Client: What is the target, and where does the binder sit on it?

Consultant: It is an HPr protein from Lachnospiraceae, a phosphocarrier of the bacterial sugar phosphotransferase system. The site centres on a short, largely hydrophobic helix and takes in the flanking loops, a strand and a neighbouring helix. All structures and outcomes here are predictions, with no binding measurements behind them.

Client: The target sequence is: MSELSIMIPNREAVSDFVELTSRLPFDVDLVQGSKIVDAKSILGIIYMGLGKVLSLKFRTENLADVQTSLKDFIVE

The starting design, a 77-residue minibinder, is: MPMSFEEAREKFLENEEAYKENMDELEEFVSNVIEEIAKLRGKPYIFKPKKGPSPEEQLRRQMEELQREYEEAKANQ

Structure prediction before any mutation:
């Protein structure tokens, strides 16, 4: 199970984020506390909230590709 | 709940821009519904909305799912 810390800064970035996660050929979840949503879902992303750090959880053999694709949203 | 599902669909799905213009209110509505479902069920509700072919269609289907879950939770009171 792979995990990245990410943040979606504002409502204008939501479409960009969803476009990137939707291209991934595997399930990707956003998690914070007890909230779990599909990272490919606009309503899920809205429910999780903007401007805060979220955990992105997924399984892949190629983590580097995911990190490259989502680099603008990764928080270190 | 401050808003019915019918009112929410009108406000957030009126057109392509409606949910974007009202995103904060949509978040509040969804959070209120999820909290109410959890209260009625007596346990946490994990909302995992499914993706769809477009932003508007995703939202429409996901609101239908929330309404269905809410009605089921009320019916099981």
């Amino acid at each position: 199970m792979s995990e990245l810390s990410i943040m979606i800064p504002n409502r204008e970035a939501v479409s960009d984020f969803v476009e990137l996660t939707s291209r991934l050929p595997f399930d990707v979840d956003l998690v914070q506390g007890s909230k779990i949503v599909d990272a490919k879902s606009i309503l899920g992303i809205i429910y999780m909230g903007l401007g805060k750090v979220l955990s992105l959880k997924f399984r892949t053999e190629n983590l580097a590709d995911v990190q490259t694709s989502l680099k603008d949203f990764i928080v270190e | 709940m401050p808003m019915s599902f019918e009112e929410a669909r009108e406000k957030f799905l009126e057109n392509e821009e409606a949910y974007k213009e009202n995103m904060d209110e949509l978040e509040e509505f969804v959070s209120n519904v999820i909290e109410e479902i959890a209260k009625l069920r007596g346990k946490p509700y994990i909302f995992k909305p499914k993706k769809g072919p477009s932003p508007e269609e995703q939202l429409r289907r996901q609101m239908e799912e929330l309404q269905r879950e809410y009605e089921e939770a009320k019916a099981n009171q």

Each variant is compared with its parent, the best design up to that point, and every mutation is in the binder. What does Phe47→Tyr do?

Consultant: It is predicted to destabilize the complex. Phe47 lies in a binder loop and rests against the target's Leu43. Tyrosine adds only a hydroxyl, which may be costly beside a hydrophobic side chain, but the variant has no reliable placement to confirm this. The parent stays.

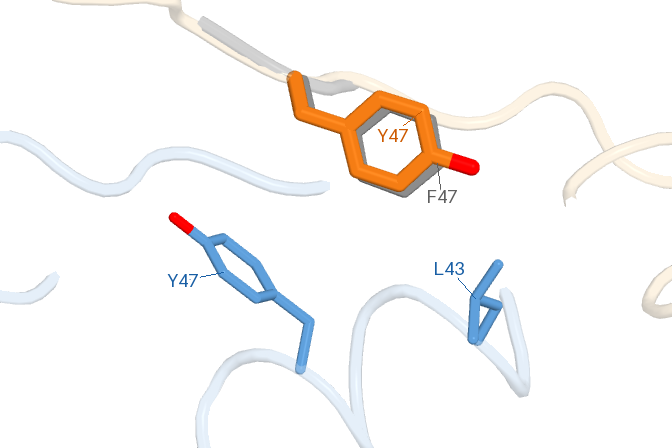
Phe47→Tyr near target Leu43 and Tyr47, with the old side chain in gray, the new one in orange and target residues in blue. The close-ups each come from a single predicted structure, whose polar contacts are dashed; some don't hold up in repeat predictions, and the text doesn't count them.

Client: What about Ile34→His?

Consultant: This too is predicted to destabilize the complex, so it is dropped. Ile34, on the binder's second helix, touches the target's Tyr47. Where the histidine settles is uncertain; its rigid, polar ring may cover the tyrosine less well than an aliphatic chain does.

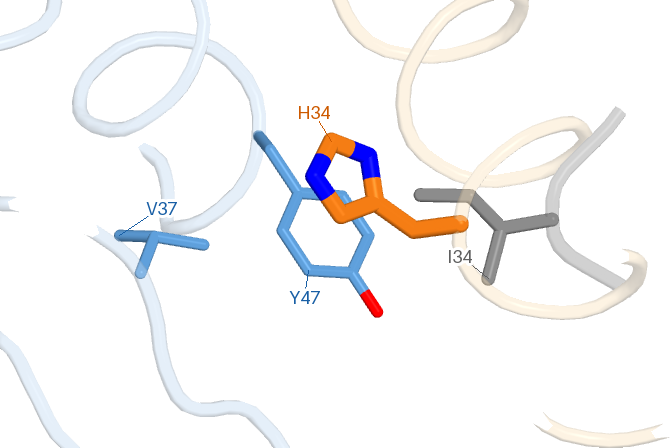
Ile34→His with target Val37 and Tyr47.

Client: How does Glu27→Tyr/Lys48→Asn fare?

Consultant: The pair is predicted to destabilize the complex and is not kept. In the parent, Glu27 on the second helix lies against target Ile46, while Lys48 in the loop forms a salt bridge with target Asp29 and touches Val37 and Asp38. Asparagine cannot supply that charge, but with two mutations and an uncertain arrangement, neither can be singled out.

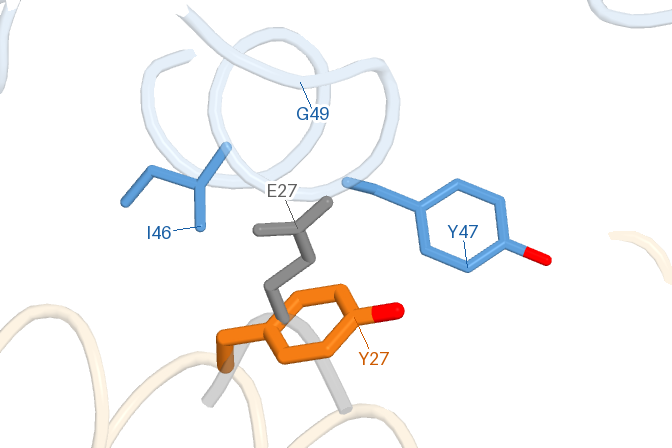
Glu27→Tyr with target Ile46, Tyr47 and Gly49.

Client: And Lys48→Arg?

Consultant: Predicted stability is essentially unchanged. Arginine retains the positive charge, yet only grazes the target's Asp29 and Ile36 in place of lysine's salt bridge and packing. Binder Pro49 also loses touch with target Val37. That suggests these contacts along the target's edge contribute little. Lys48 stays.

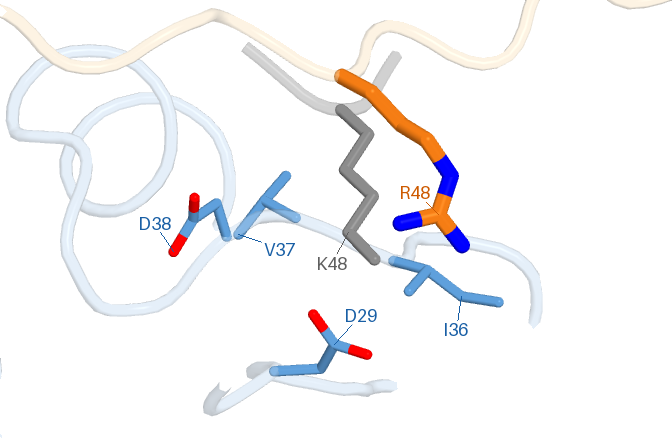
Lys48→Arg with target Asp29, Ile36, Val37 and Asp38.

Client: What happens with Gln62→Glu?

Consultant: It is predicted to stabilize the complex, and this variant becomes the parent. Gln62, on the binder's third helix, hydrogen-bonds to target Ser41 and the backbone of Leu43. Glutamate keeps those bonds, adds one to the backbone of Ile42, and nestles against Ser41, Ile42 and Leu43.

Ile42 and Leu43 begin a target helix, where backbone NH groups lack partners and a negative charge is welcome, so the carboxylate probably caps that helix. Elsewhere, binder Ser31 picks up target Tyr47 and binder Leu59 picks up Ile42. The binder's Pro49 lets go of Val37 and Gly44, and its Gln58 loses a hydrogen bond to the Ile42 backbone.

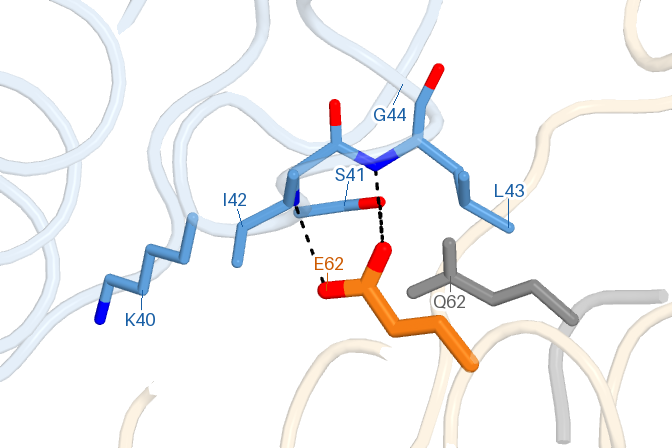
Gln62→Glu with target Ser41, Ile42, Leu43 and their neighbours.

Client: From that parent, what does Glu62→Trp do?

Consultant: The prediction is a strongly destabilized complex, so Glu62 remains. Tryptophan cannot accept the hydrogen bonds that glutamate takes from the target's Ser41 and helix backbone. Its bulk may also crowd the site, though no dependable bound structure emerges.

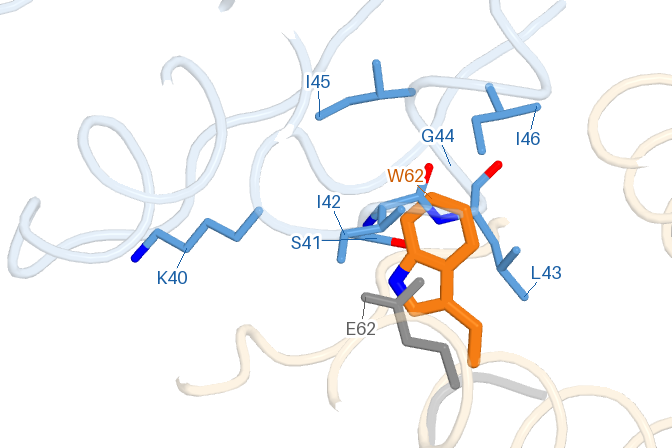
Glu62→Trp, overlaid on the parent's pose, with target residues Lys40 through Ile46.

Client: How about Glu27→Phe?

Consultant: That mutation is predicted to destabilize the complex and is set aside. Glu27 leans on target Ile46, so a hydrophobic ring might seem a natural fit. The variant's position on the target is unresolved, however, and the contacts do not explain the loss.

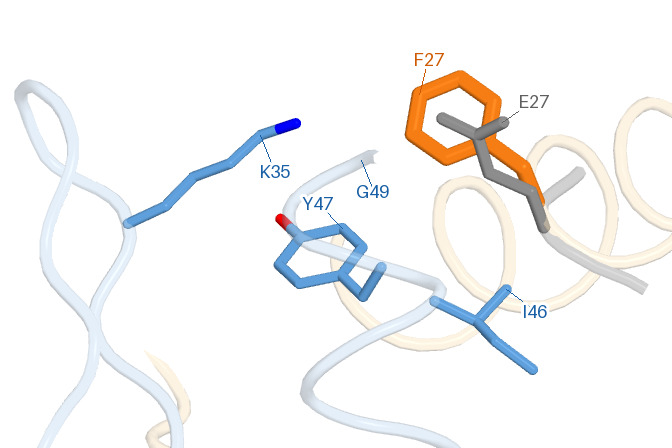
Glu27→Phe with target Lys35, Ile46, Tyr47 and Gly49.

Client: What comes of Leu26→Met/Phe47→Tyr?

Consultant: Together they are predicted to destabilize the complex greatly, and the parent stands. Leu26, on the second helix, sits against target Leu43 and Ile46. Binder Phe47 touches Leu43 and, in this parent, shares a backbone hydrogen bond with target Asp38. Neither replacement can be placed reliably. The tyrosine is unfavourable alone in the starting design, so methionine's share is unclear.

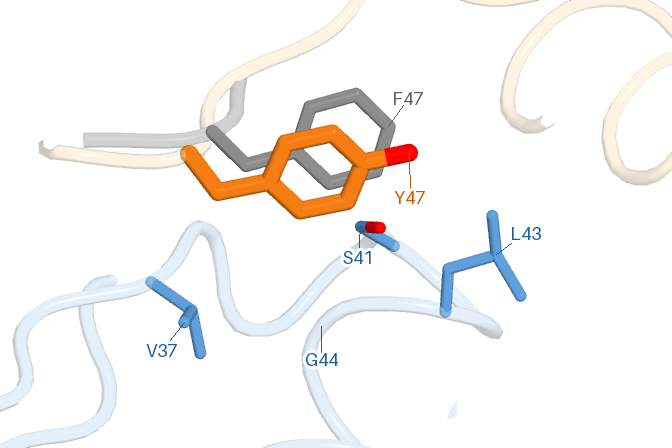
Phe47→Tyr with target Val37, Ser41, Leu43 and Gly44.

Client: And Lys48→His/Leu59→Val?

Consultant: A large destabilization is predicted, and neither mutation carries forward. Lys48 pairs with target Asp29 and touches Asp38, while Leu59 on the third helix covers target Ile42 and Leu43. Histidine is mostly neutral, and valine may be too short to reach that patch. Either could matter, since the new geometry is uncertain.

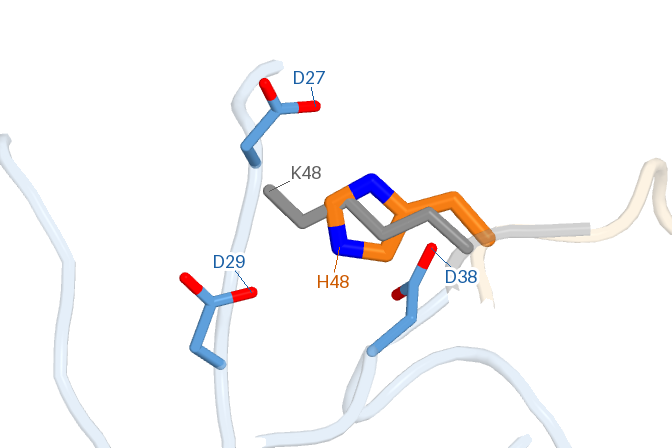
Lys48→His with target Asp27, Asp29 and Asp38.

Client: What is the result for Glu35→Asp/Glu62→Tyr?

Consultant: This variant is predicted to destabilize the complex, leaving the parent in place. Glu35, on the second helix, has no lasting contact with the target, whereas Glu62 bonds to Ser41 and the adjoining backbone. Losing that cap is the likelier cause, although the mutations come together and their new contacts are unknown.

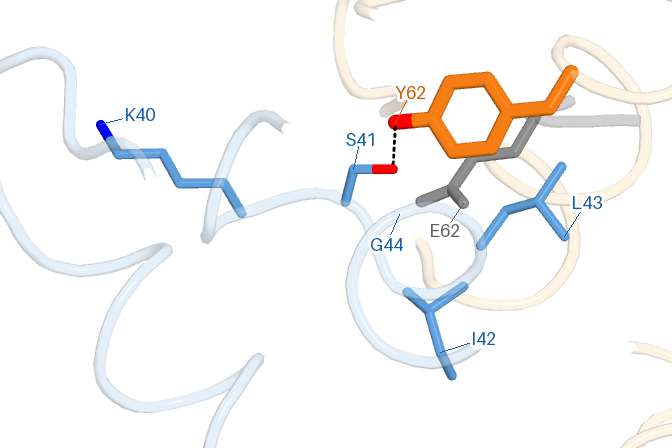
Glu62→Tyr with target residues Lys40 through Gly44.

Client: And Glu62→Phe by itself?

Consultant: Again the complex is predicted to be destabilized, and Glu62 is retained. The binder finds no well-defined placement. A phenyl ring could in principle lie against target Ile42 and Leu43, but it offers Ser41 and the backbone no comparable hydrogen bonds, which appear to matter more here.

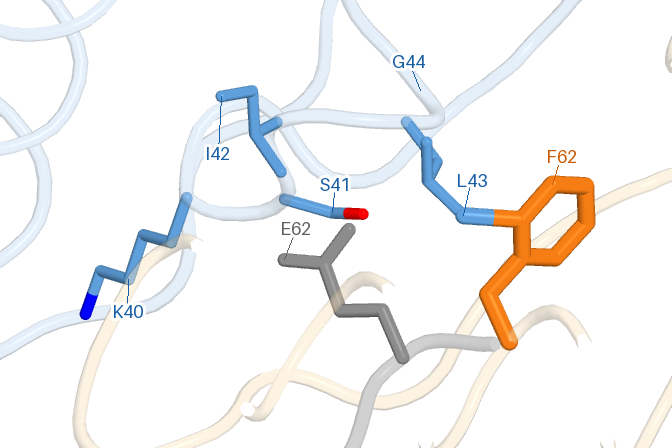
Glu62→Phe with target Lys40, Ser41, Ile42, Leu43 and Gly44.

Client: What does Leu26→Trp do?

Consultant: It is predicted to destabilize the complex severely, so leucine stays. Leu26 meets the target's Leu43 and Ile46 in the middle of the interface. A much larger indole may hold the two surfaces apart, though there is no trustworthy model of the fit.

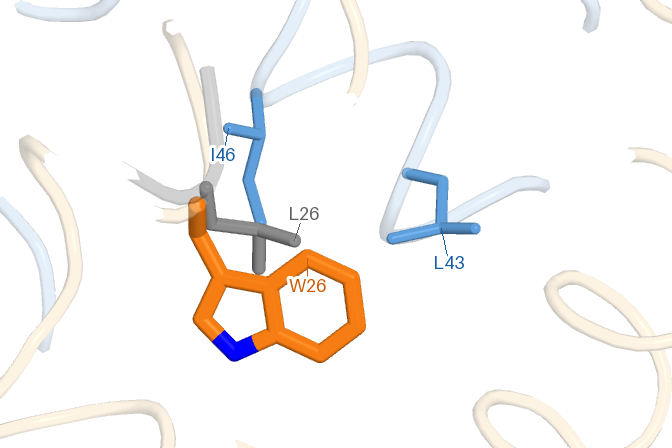
Leu26→Trp with target Leu43 and Ile46.

Client: How does Glu35→Met/Glu62→Ile compare?

Consultant: The predictions show a sharply destabilized complex, and the variant is discarded. Glu35 has no steady target partner to lose, but isoleucine at 62 cannot reproduce glutamate's bonds to target Ser41, Ile42 and Leu43. The arrangement is unresolved and methionine's effect is not isolated, yet the result fits the other replacements of Glu62.

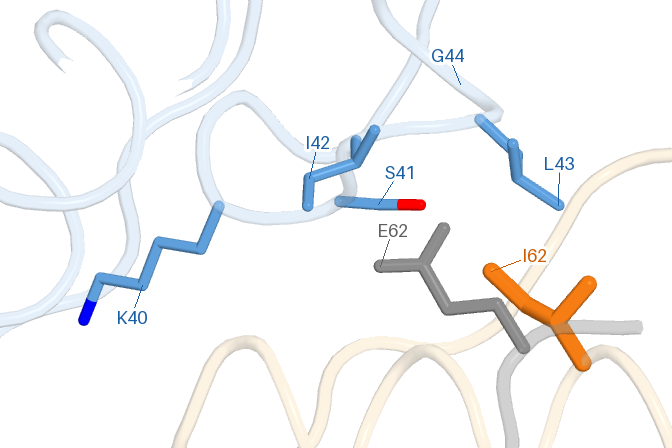
Glu62→Ile with the target stretch from Lys40 to Gly44.

Client: What about Glu27→Arg/Ile34→Arg?

Consultant: This pair is predicted to stabilize the complex substantially, and both mutations enter the parent. Where Glu27 touches only target Ile46, Arg27 lies against Ile46 and Tyr47. Arg34 preserves isoleucine's contact with that tyrosine. In the loop, binder Phe47 gains target Gly44 and Tyr47, and Pro49 gains target Asp38. Meanwhile binder Tyr19 loses Ile42 and Ile46, and Leu26 loses Leu43.

Arginine's long, flexible chain and flat tip may suit the surface around the target's tyrosine, apparently enough to tolerate like charges from target Lys35 and Lys52 near Arg27. Neither arginine appears alone, so the credit belongs to the pair.

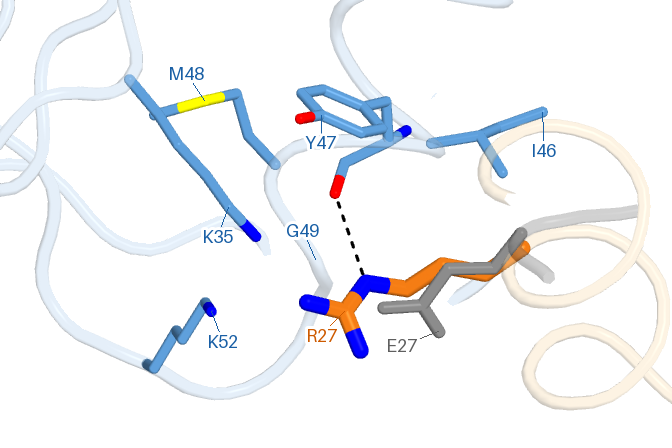
Glu27→Arg with target Lys35, Ile46, Tyr47 and Lys52.

Client: On that background, what does Tyr19→Trp do?

Consultant: It is predicted to stabilize the complex and is carried forward. Tyr19, on the second helix, only brushes target Arg11 in the parent. Tryptophan reaches Val14, Ile42 and Ile46, so its larger ring plausibly fills a hydrophobic patch between the two target helices. Binder Met23 also gains contact with Val14, and Arg27 forms a hydrogen bond to the backbone of target Ile46.

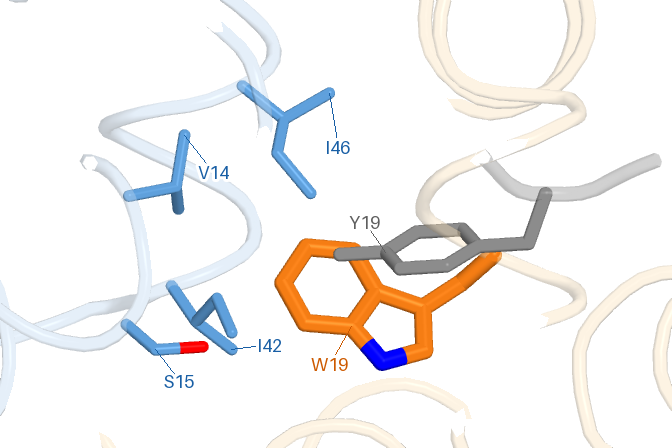
Tyr19→Trp with target Val14, Ser15, Ile42 and Ile46.

Client: And Asn15→Ser/Pro49→Ala?

Consultant: These are predicted to destabilize the complex, so the parent holds. Both lie in binder loops. Position 15 makes no consistent target contact as either residue. Pro49 touches target Asp38, Lys40 and Ser41, and alanine keeps only Lys40 and Ser41. The lost contact and a floppier loop could account for the result, but an effect of Ser15 cannot be excluded.

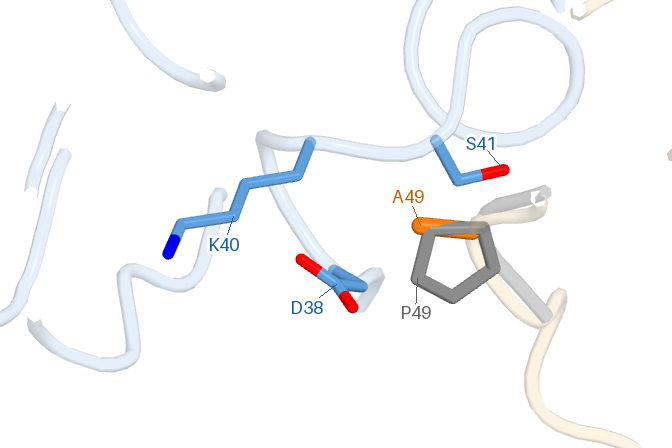
Pro49→Ala with target Asp38, Lys40 and Ser41.

Client: Which design is best overall?

Consultant: The one carrying Tyr19→Trp/Glu27→Arg/Ile34→Arg/Gln62→Glu. It is predicted to form a far more stable complex than the starting design, and its interface is modelled with confidence. Its sequence is: MPMSFEEAREKFLENEEAWKENMDELREFVSNVREEIAKLRGKPYIFKPKKGPSPEEQLRREMEELQREYEEAKANQ

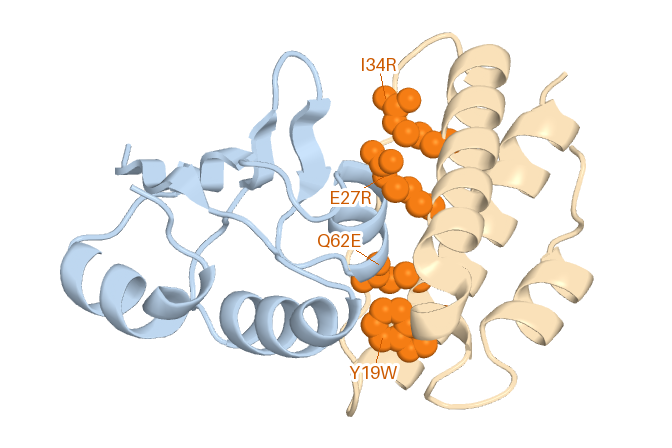
The whole final complex, with the target in pale blue, the binder in pale orange and side chains that differ from the start as orange spheres.

Client: So what does this target want from a binder?

Consultant: The predictions favor glutamate at binder position 62, meeting Ser41 and the exposed backbone at the start of the target's short helix. Around it they favor hydrophobic cover. The binder's Trp19 spans target Val14, Ile42 and Ile46; its Met23 and Leu26 also meet Ile46; and its Val30, Phe47, Leu59, Met63 and Leu66 surround Leu43. Against target Tyr47, they favor arginines at 27 and 34 as a pair. Proline at binder position 49 seems worth keeping, while 48 accepts lysine or arginine in the starting design.

They disfavor aromatic or hydrophobic replacements for Glu62, tryptophan at 26, phenylalanine at 27, histidine at 34 and tyrosine at 47. Size alone is a poor guide: tryptophan is predicted to help at 19, where the parent's side chain hardly reaches the target, and to hurt greatly at 26 and 62, where a smaller one already fits.